# Side-chain swaps in a minibinder for an HD-GYP protein

The target is an HD-GYP domain-containing protein from Bacillota, possibly a single domain of it: MAALGEKDYVTKGHTERVKKMVQRMAEKLKLGEVQKNNLLLLADMHDIGKVAISDDILNKKEPLTEKEWEILKSHSEKGYRIAVSSPELAGIADLILKHHERWDGKGYPLGLKGEQIPIECRILAVVDAYDAMTNSRHYNIVKTHEEAIEEIKGCSGTQFDPKIANVFLEVFE

The starting binder has 69 residues: MLSEDEEIERIVSALLLLFARNFDDDSRVLRRMMRAVFRVIAEYVDVDEPSVERFAERYEELRDAAENR

Co-folded model of the target and the binder:
Amino acid sequence: MAALGEKDYVTKGHTERVKKMVQRMAEKLKLGEVQKNNLLLLADMHDIGKVAISDDILNKKEPLTEKEWEILKSHSEKGYRIAVSSPELAGIADLILKHHERWDGKGYPLGLKGEQIPIECRILAVVDAYDAMTNSRHYNIVKTHEEAIEEIKGCSGTQFDPKIANVFLEVFE
Amino acid sequence: MLSEDEEIERIVSALLLLFARNFDDDSRVLRRMMRAVFRVIAEYVDVDEPSVERFAERYEELRDAAENR
């Protein structure tokens, strides 16, 4: 039986949950309307580049090799290229490119650090990580809300912007 | 490769739903976005330019069927 959930980067359930959470984050942070609208669109579109990644890699149950991992990471660049070619998405193309950057500079594809990362990407990073931890994806063990909260606290200042992580905790803890 | 057509159909169906959620059901907008997607996919799979146009036409067929339901 094919695992249809492996295309969940475009599924309604994941994107609806993430959009609701980023909406509340944007309100708490008092983002302007353009940033808020871009963040909501980014929540739906950030993984669109996965359409160009082989299902063999996306659905692999074993750990990825280094080469396979490099191919998977390219979804951010492939998503960027899709977005710049479409007037409707061009305004968020840069955000799609950067949505896997880490606060500590160990992310991809550019290795941006700190406030070099757009605030929309910093918000999405926390929310997307929470959704991934608390919902079943690719045979991951689902964490409780409390376990996910502890993980976000533990990654504050490394994976996540500490100010954004703190806002997430204020809203959802 | 068992079936490129089946894989493409699944991708097109998923993208149609995603794009329709965020943009009006304007077929020009959705077609333009799908062409951008297929051009990126073409760099990954060994497809030529007539195949890119065939995928765009396939998208329009699936969108028209969805609108009539």

The target site is mostly helical. It includes nonpolar residues (V10, M45, I48, V51, I82, L89), acidic ones (D44, D55, E88) and basic ones (K78, R81). The starting binder has no reliable modelled position on the target. All structures and changes in binding described here come from computation, not experiment.

## Step 1: L18M, R21M and N22T

Swapping L18M, R21M and N22T together in the binder's first helix is expected to enhance affinity. A defined complex now emerges. M18 nestles against target V10, M45 and I48, and M21 lies against target K12. T22 touches target D44 and M45 and forms a hydrogen bond to D44. Flexible methionine plausibly suits the nonpolar patch, though no single swap can take the credit. All three are carried forward.

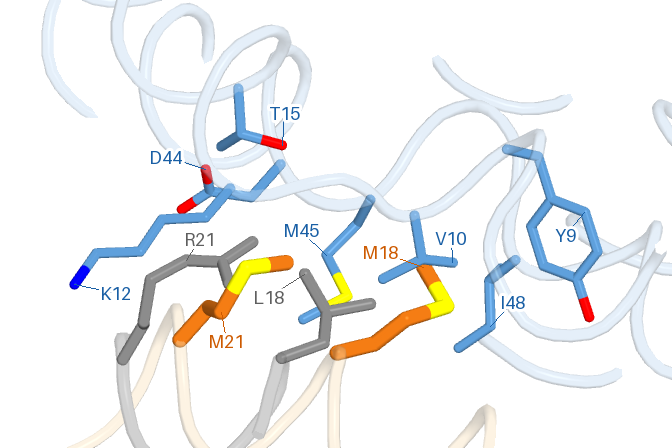
L18M and R21M near target V10, K12, M45 and I48, with old side chains gray, new ones orange and target residues blue. Only one of the repeated predictions is pictured each time, with dashes for its possible hydrogen bonds; the description keeps to bonds found in a majority of the models.

## Step 2: V29R

With V29R, in the binder's second helix, the modelled interface improves. Valine only grazes target E88, whereas the longer arginine rests against it, and positive charge probably suits this acidic neighbor. Binder F19 also gains target L89, while binder F23 loses target M45. The swap is kept.

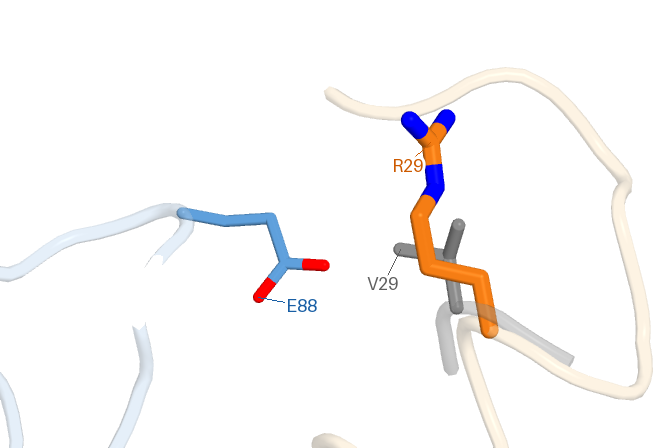
V29R beside target E88.

## Step 3: M33V

M33V, one turn further along, comes out far behind in the prediction. Both side chains touch target E88, so the contacts do not explain the drop. Short, branched valine may fill the space less well, and it is less favorable in a helix. M33 stays.

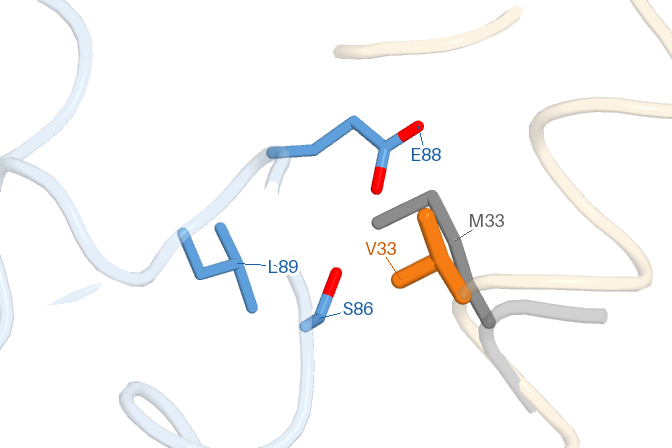
M33V with target S86, E88 and L89.

## Step 4: A20K, T22Y and M33R

Combining A20K and T22Y in the first helix with M33R in the second is expected to reduce affinity sharply. The binder no longer docks reliably. A20 had no lasting target contact, but T22 bonded to target D44 and M33 leaned on target E88. All three replacements could cause crowding, and their effects cannot be separated. None is kept.

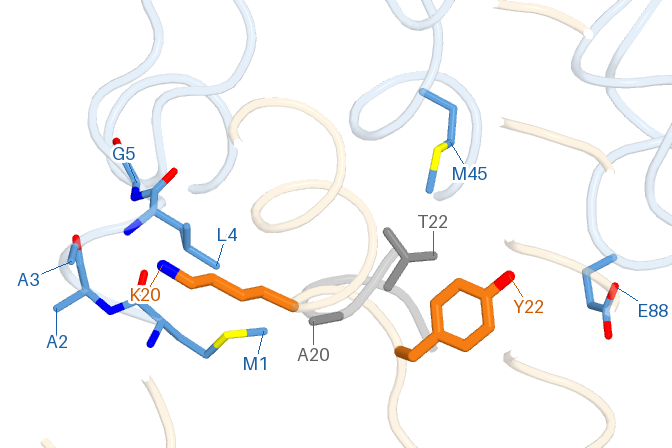
T22Y and A20K laid onto the earlier pose, with target residues including M45 and E88.

## Step 5: I11L

The modelled interface deteriorates greatly with I11L, in the first helix. Isoleucine sits against target V51, but with leucine no dependable pose is found. The two differ only in branching, which suggests that shape matters here. I11 is retained.

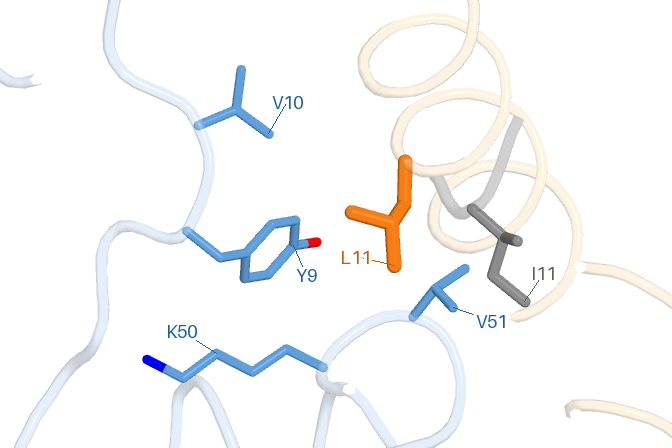
I11L with target Y9, V10, K50 and V51.

## Step 6: F19W

F19W, also in the first helix, falls far behind in the prediction. Phenylalanine fits among target M45, I48 and L89, while the tryptophan variant has no clear placement. Its double ring is probably too large for this nonpolar hollow, and the swap is dropped.

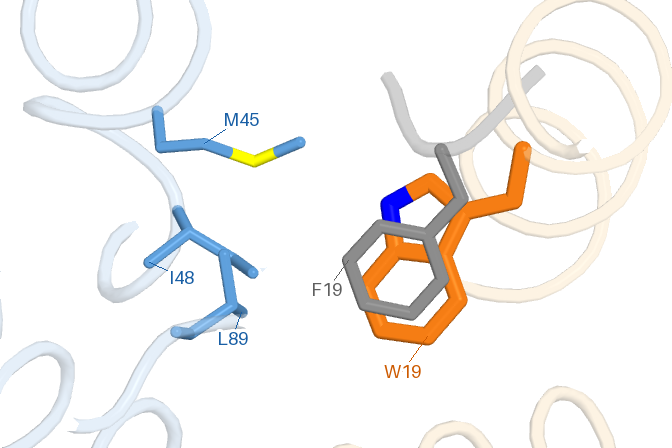
F19W laid onto the earlier pose, with target M45, I48 and L89.

## Step 7: I11Y

I11Y is expected to reduce affinity greatly. Isoleucine's contact with target V51 gives way to an uncertain pose. A rigid ring with a polar tip seems a poor substitute for a compact hydrocarbon, so I11 stays.

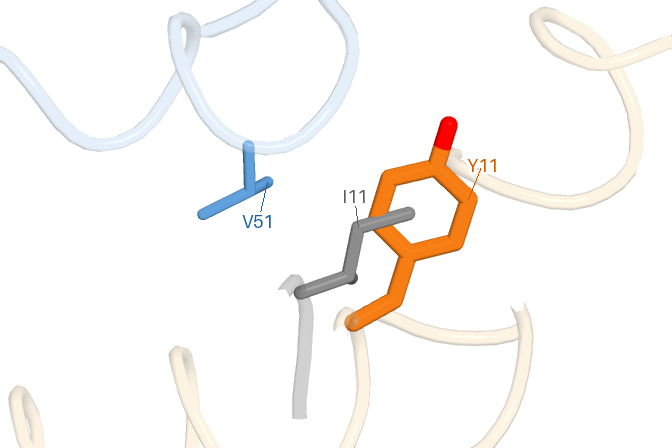
I11Y beside target V51.

## Step 8: I11W

With I11W, the design comes out far behind in the prediction. Again the pose becomes unreliable, and the swap is discarded. Bulk alone cannot account for this position, since leucine fares poorly too. The space beside target V51 appears to favor isoleucine's particular shape.

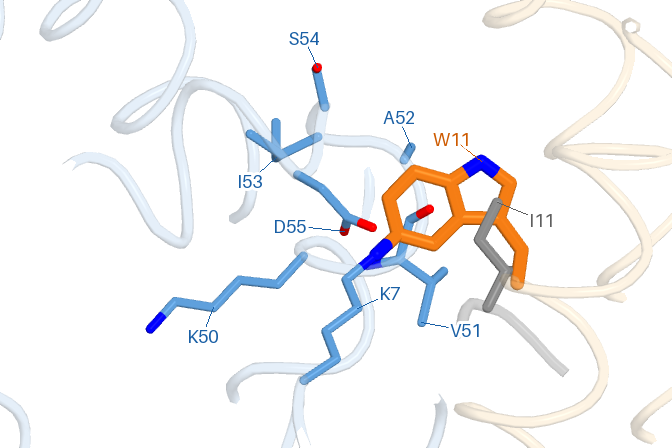
I11W with target residues including K50, V51 and D55.

## Step 9: L16N

L16N, in the first helix, leaves predicted affinity about the same. Neither side chain holds a lasting target contact, which may be why a polar residue is tolerated. Binder F23 regains target M45 without clear benefit, and L16 remains.

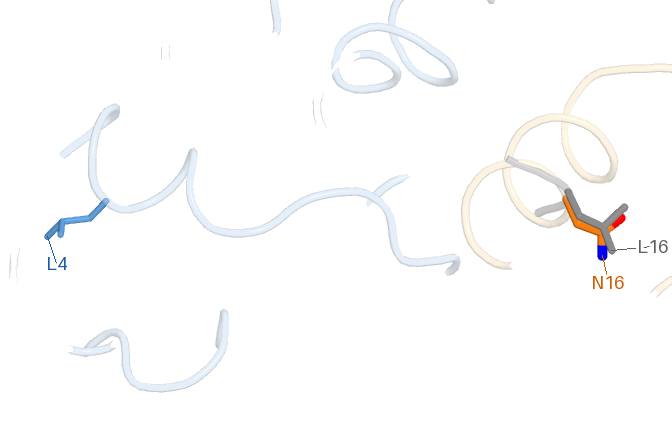
L16N near target L4.

## Step 10: M21R

M21R restores the starting residue in the first helix, and the modelled interface improves. Methionine simply lay against target K12 and T15. Arginine still touches T15, and forms hydrogen bonds to it and to the backbone of target Y9, V10 and D44. Its tip carries several hydrogen-bond donors, which likely suit this polar spot.

Target Y9 trades binder A14 for M18, and binder F23 picks up target M45. The swap is kept, and it suggests that the gain in step 1 came from the other two swaps.

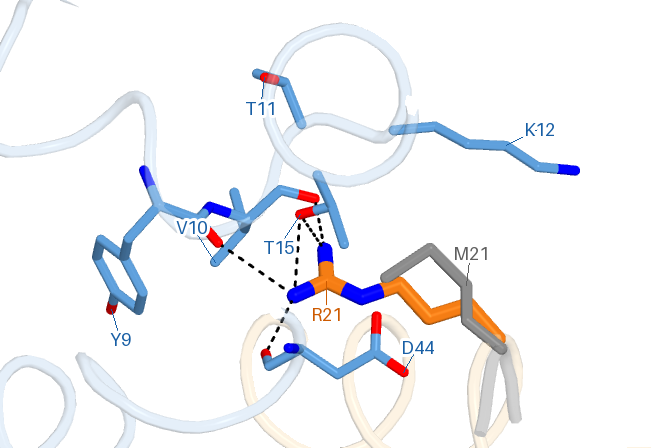
M21R among target Y9, V10, K12, T15 and D44.

## Step 11: E67L

E67L, in the binder's third helix, is expected to reduce affinity. Neither residue steadily touches the target, yet binder L2 loses target D55 and binder R10 loses its hydrogen bond to the backbone of target I53. The effect is presumably indirect, perhaps through the binder's own fold. E67 stays.

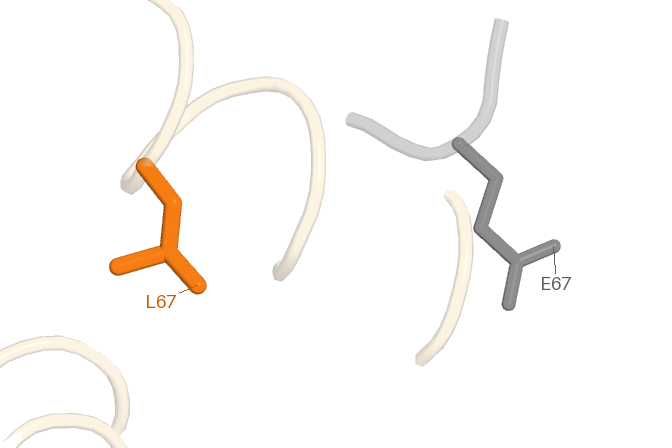
E67L with the old binder laid onto the new pose and no target residue close enough to draw.

## Step 12: M33V

M33V, now made with R21 present, comes out far behind in the prediction. Valine keeps the contact with target E88, but binder L2 loses target D55, and binder R10 and R21 lose hydrogen bonds to the backbone of target I53 and V10, respectively. R21 gains a contact with target K12. These distant changes suggest that methionine helps seat the whole binder, and it is retained.

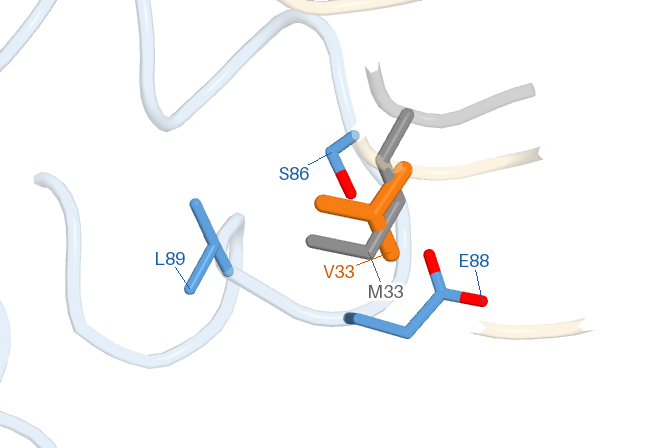
M33V alongside target S86, E88 and L89.

## Step 13: E7H, M18R and R21S

Under E7H, M18R and R21S, all in the first helix, the modelled interface deteriorates severely. No trustworthy pose remains. E7 only brushed target S54 and D55, but M18R brings charge to a nonpolar patch, and serine is too short to reproduce R21's hydrogen bonds. Either could be responsible, though neither is isolated. All three are dropped.

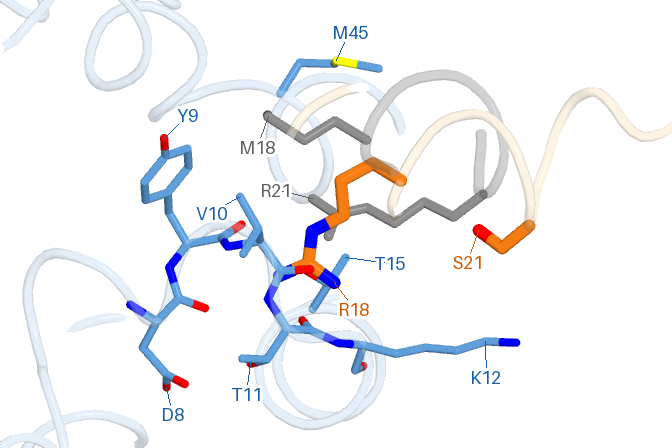
M18R and R21S laid onto the earlier pose, with target Y9, V10, T15 and M45.

## Step 14: V37S

V37S, in the second helix, is expected to enhance affinity. Valine pressed against target I82, whereas serine only skims target I82 and S85. Binder M33 now reaches target S86, so the smaller side chain may let the helix settle more comfortably. This becomes the best design so far.

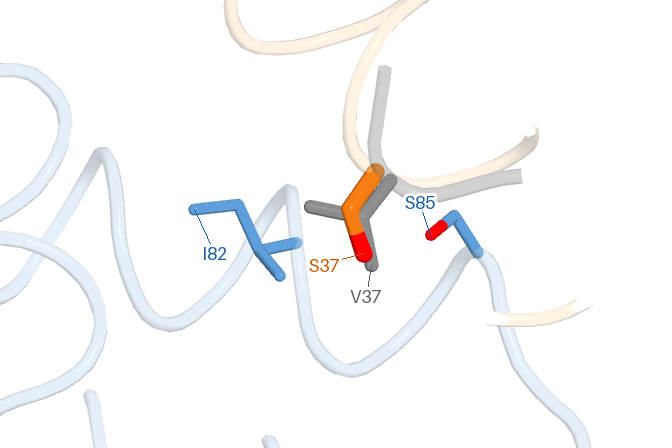
V37S with target I82 and S85.

## Step 15: A14K, R31L and M33V

A14K in the first helix, with R31L and M33V in the second, comes out behind in the prediction. A14 lightly touched target Y9, V10 and V51, whereas lysine lies against Y9 and V51 and forms a salt bridge with target D55. Binder position 31 has no lasting target contact either way, and V33 keeps target E88 and L89 but loses S86.

Binder R21 gains a salt bridge with target E16. However, binder L2 and R10 both lose target D55, and R10 loses its bond to the target I53 backbone. These losses may outweigh the new charge pairs, and none of the swaps is kept.

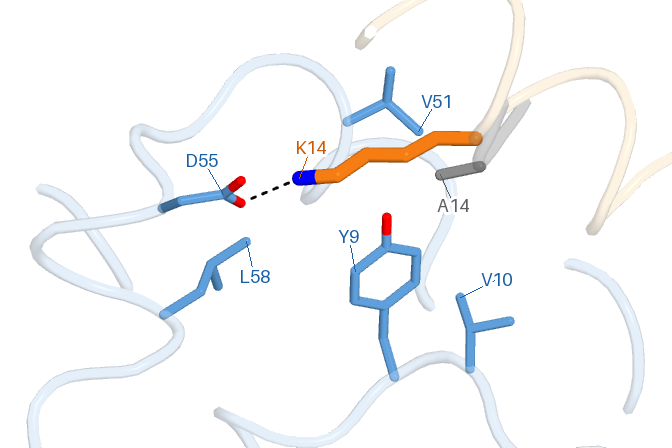
A14K with target Y9, V10, V51, D55 and L58.

## Step 16: A14K

A14K alone is expected to reduce affinity compared with the best design so far. Lysine again pairs with target D55, and binder L2 again loses that residue. The new salt bridge may be displacing a more useful contact, so A14 stays.

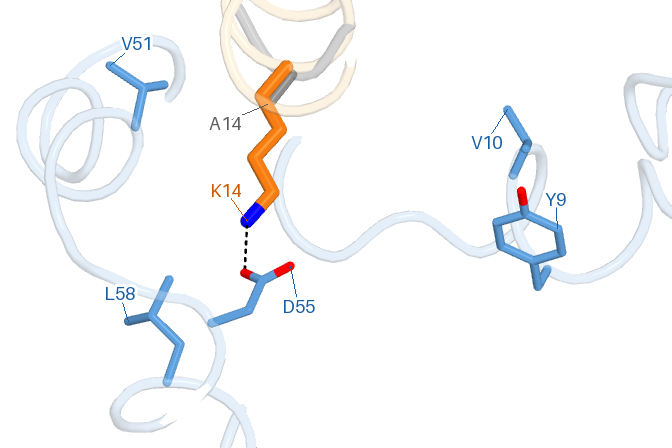
A14K near target Y9, V10, V51, D55 and L58.

## The resulting design

The best design overall is the one from step 14, carrying L18M, N22T, V29R and V37S. It comes out far ahead of the start in the prediction, with a confidently modelled interface.

Its sequence is: MLSEDEEIERIVSALLLMFARTFDDDSRRLRRMMRASFRVIAEYVDVDEPSVERFAERYEELRDAAENR

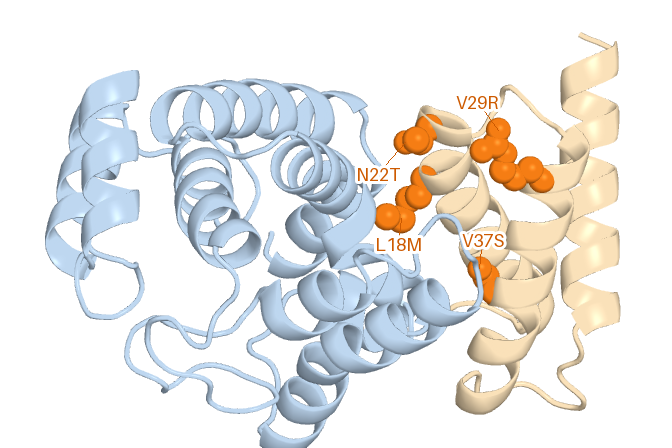
The final complex, with the target pale blue, the binder pale orange and side chains that differ from the start as orange spheres.

## What this target wants from a binder

The predictions favor a nonpolar center, with binder L15, M18, F19 and F23 together covering target V10, M45, I48 and L89. Binder V40 and I41 extend this coverage to target I82. Shape appears important: isoleucine is preferred at binder position 11, phenylalanine at 19 and methionine at 33, with small residues at 14 and 37.

Polar partners surround that center. Binder T22 forms a hydrogen bond to target D44, and binder R10 bonds to the backbone of target V51 and I53. Binder R29 and R32 meet target E88, while binder E43 and Y44 engage target R81. Arginine is favored over methionine at binder position 21, although in the final model only its packing against target T15 persists.

The predictions argue against larger rings at binder positions 11 and 19, valine at 33 and leucine at 67. They also disfavor lysine at 14, whose salt bridge comes with the loss of an existing contact.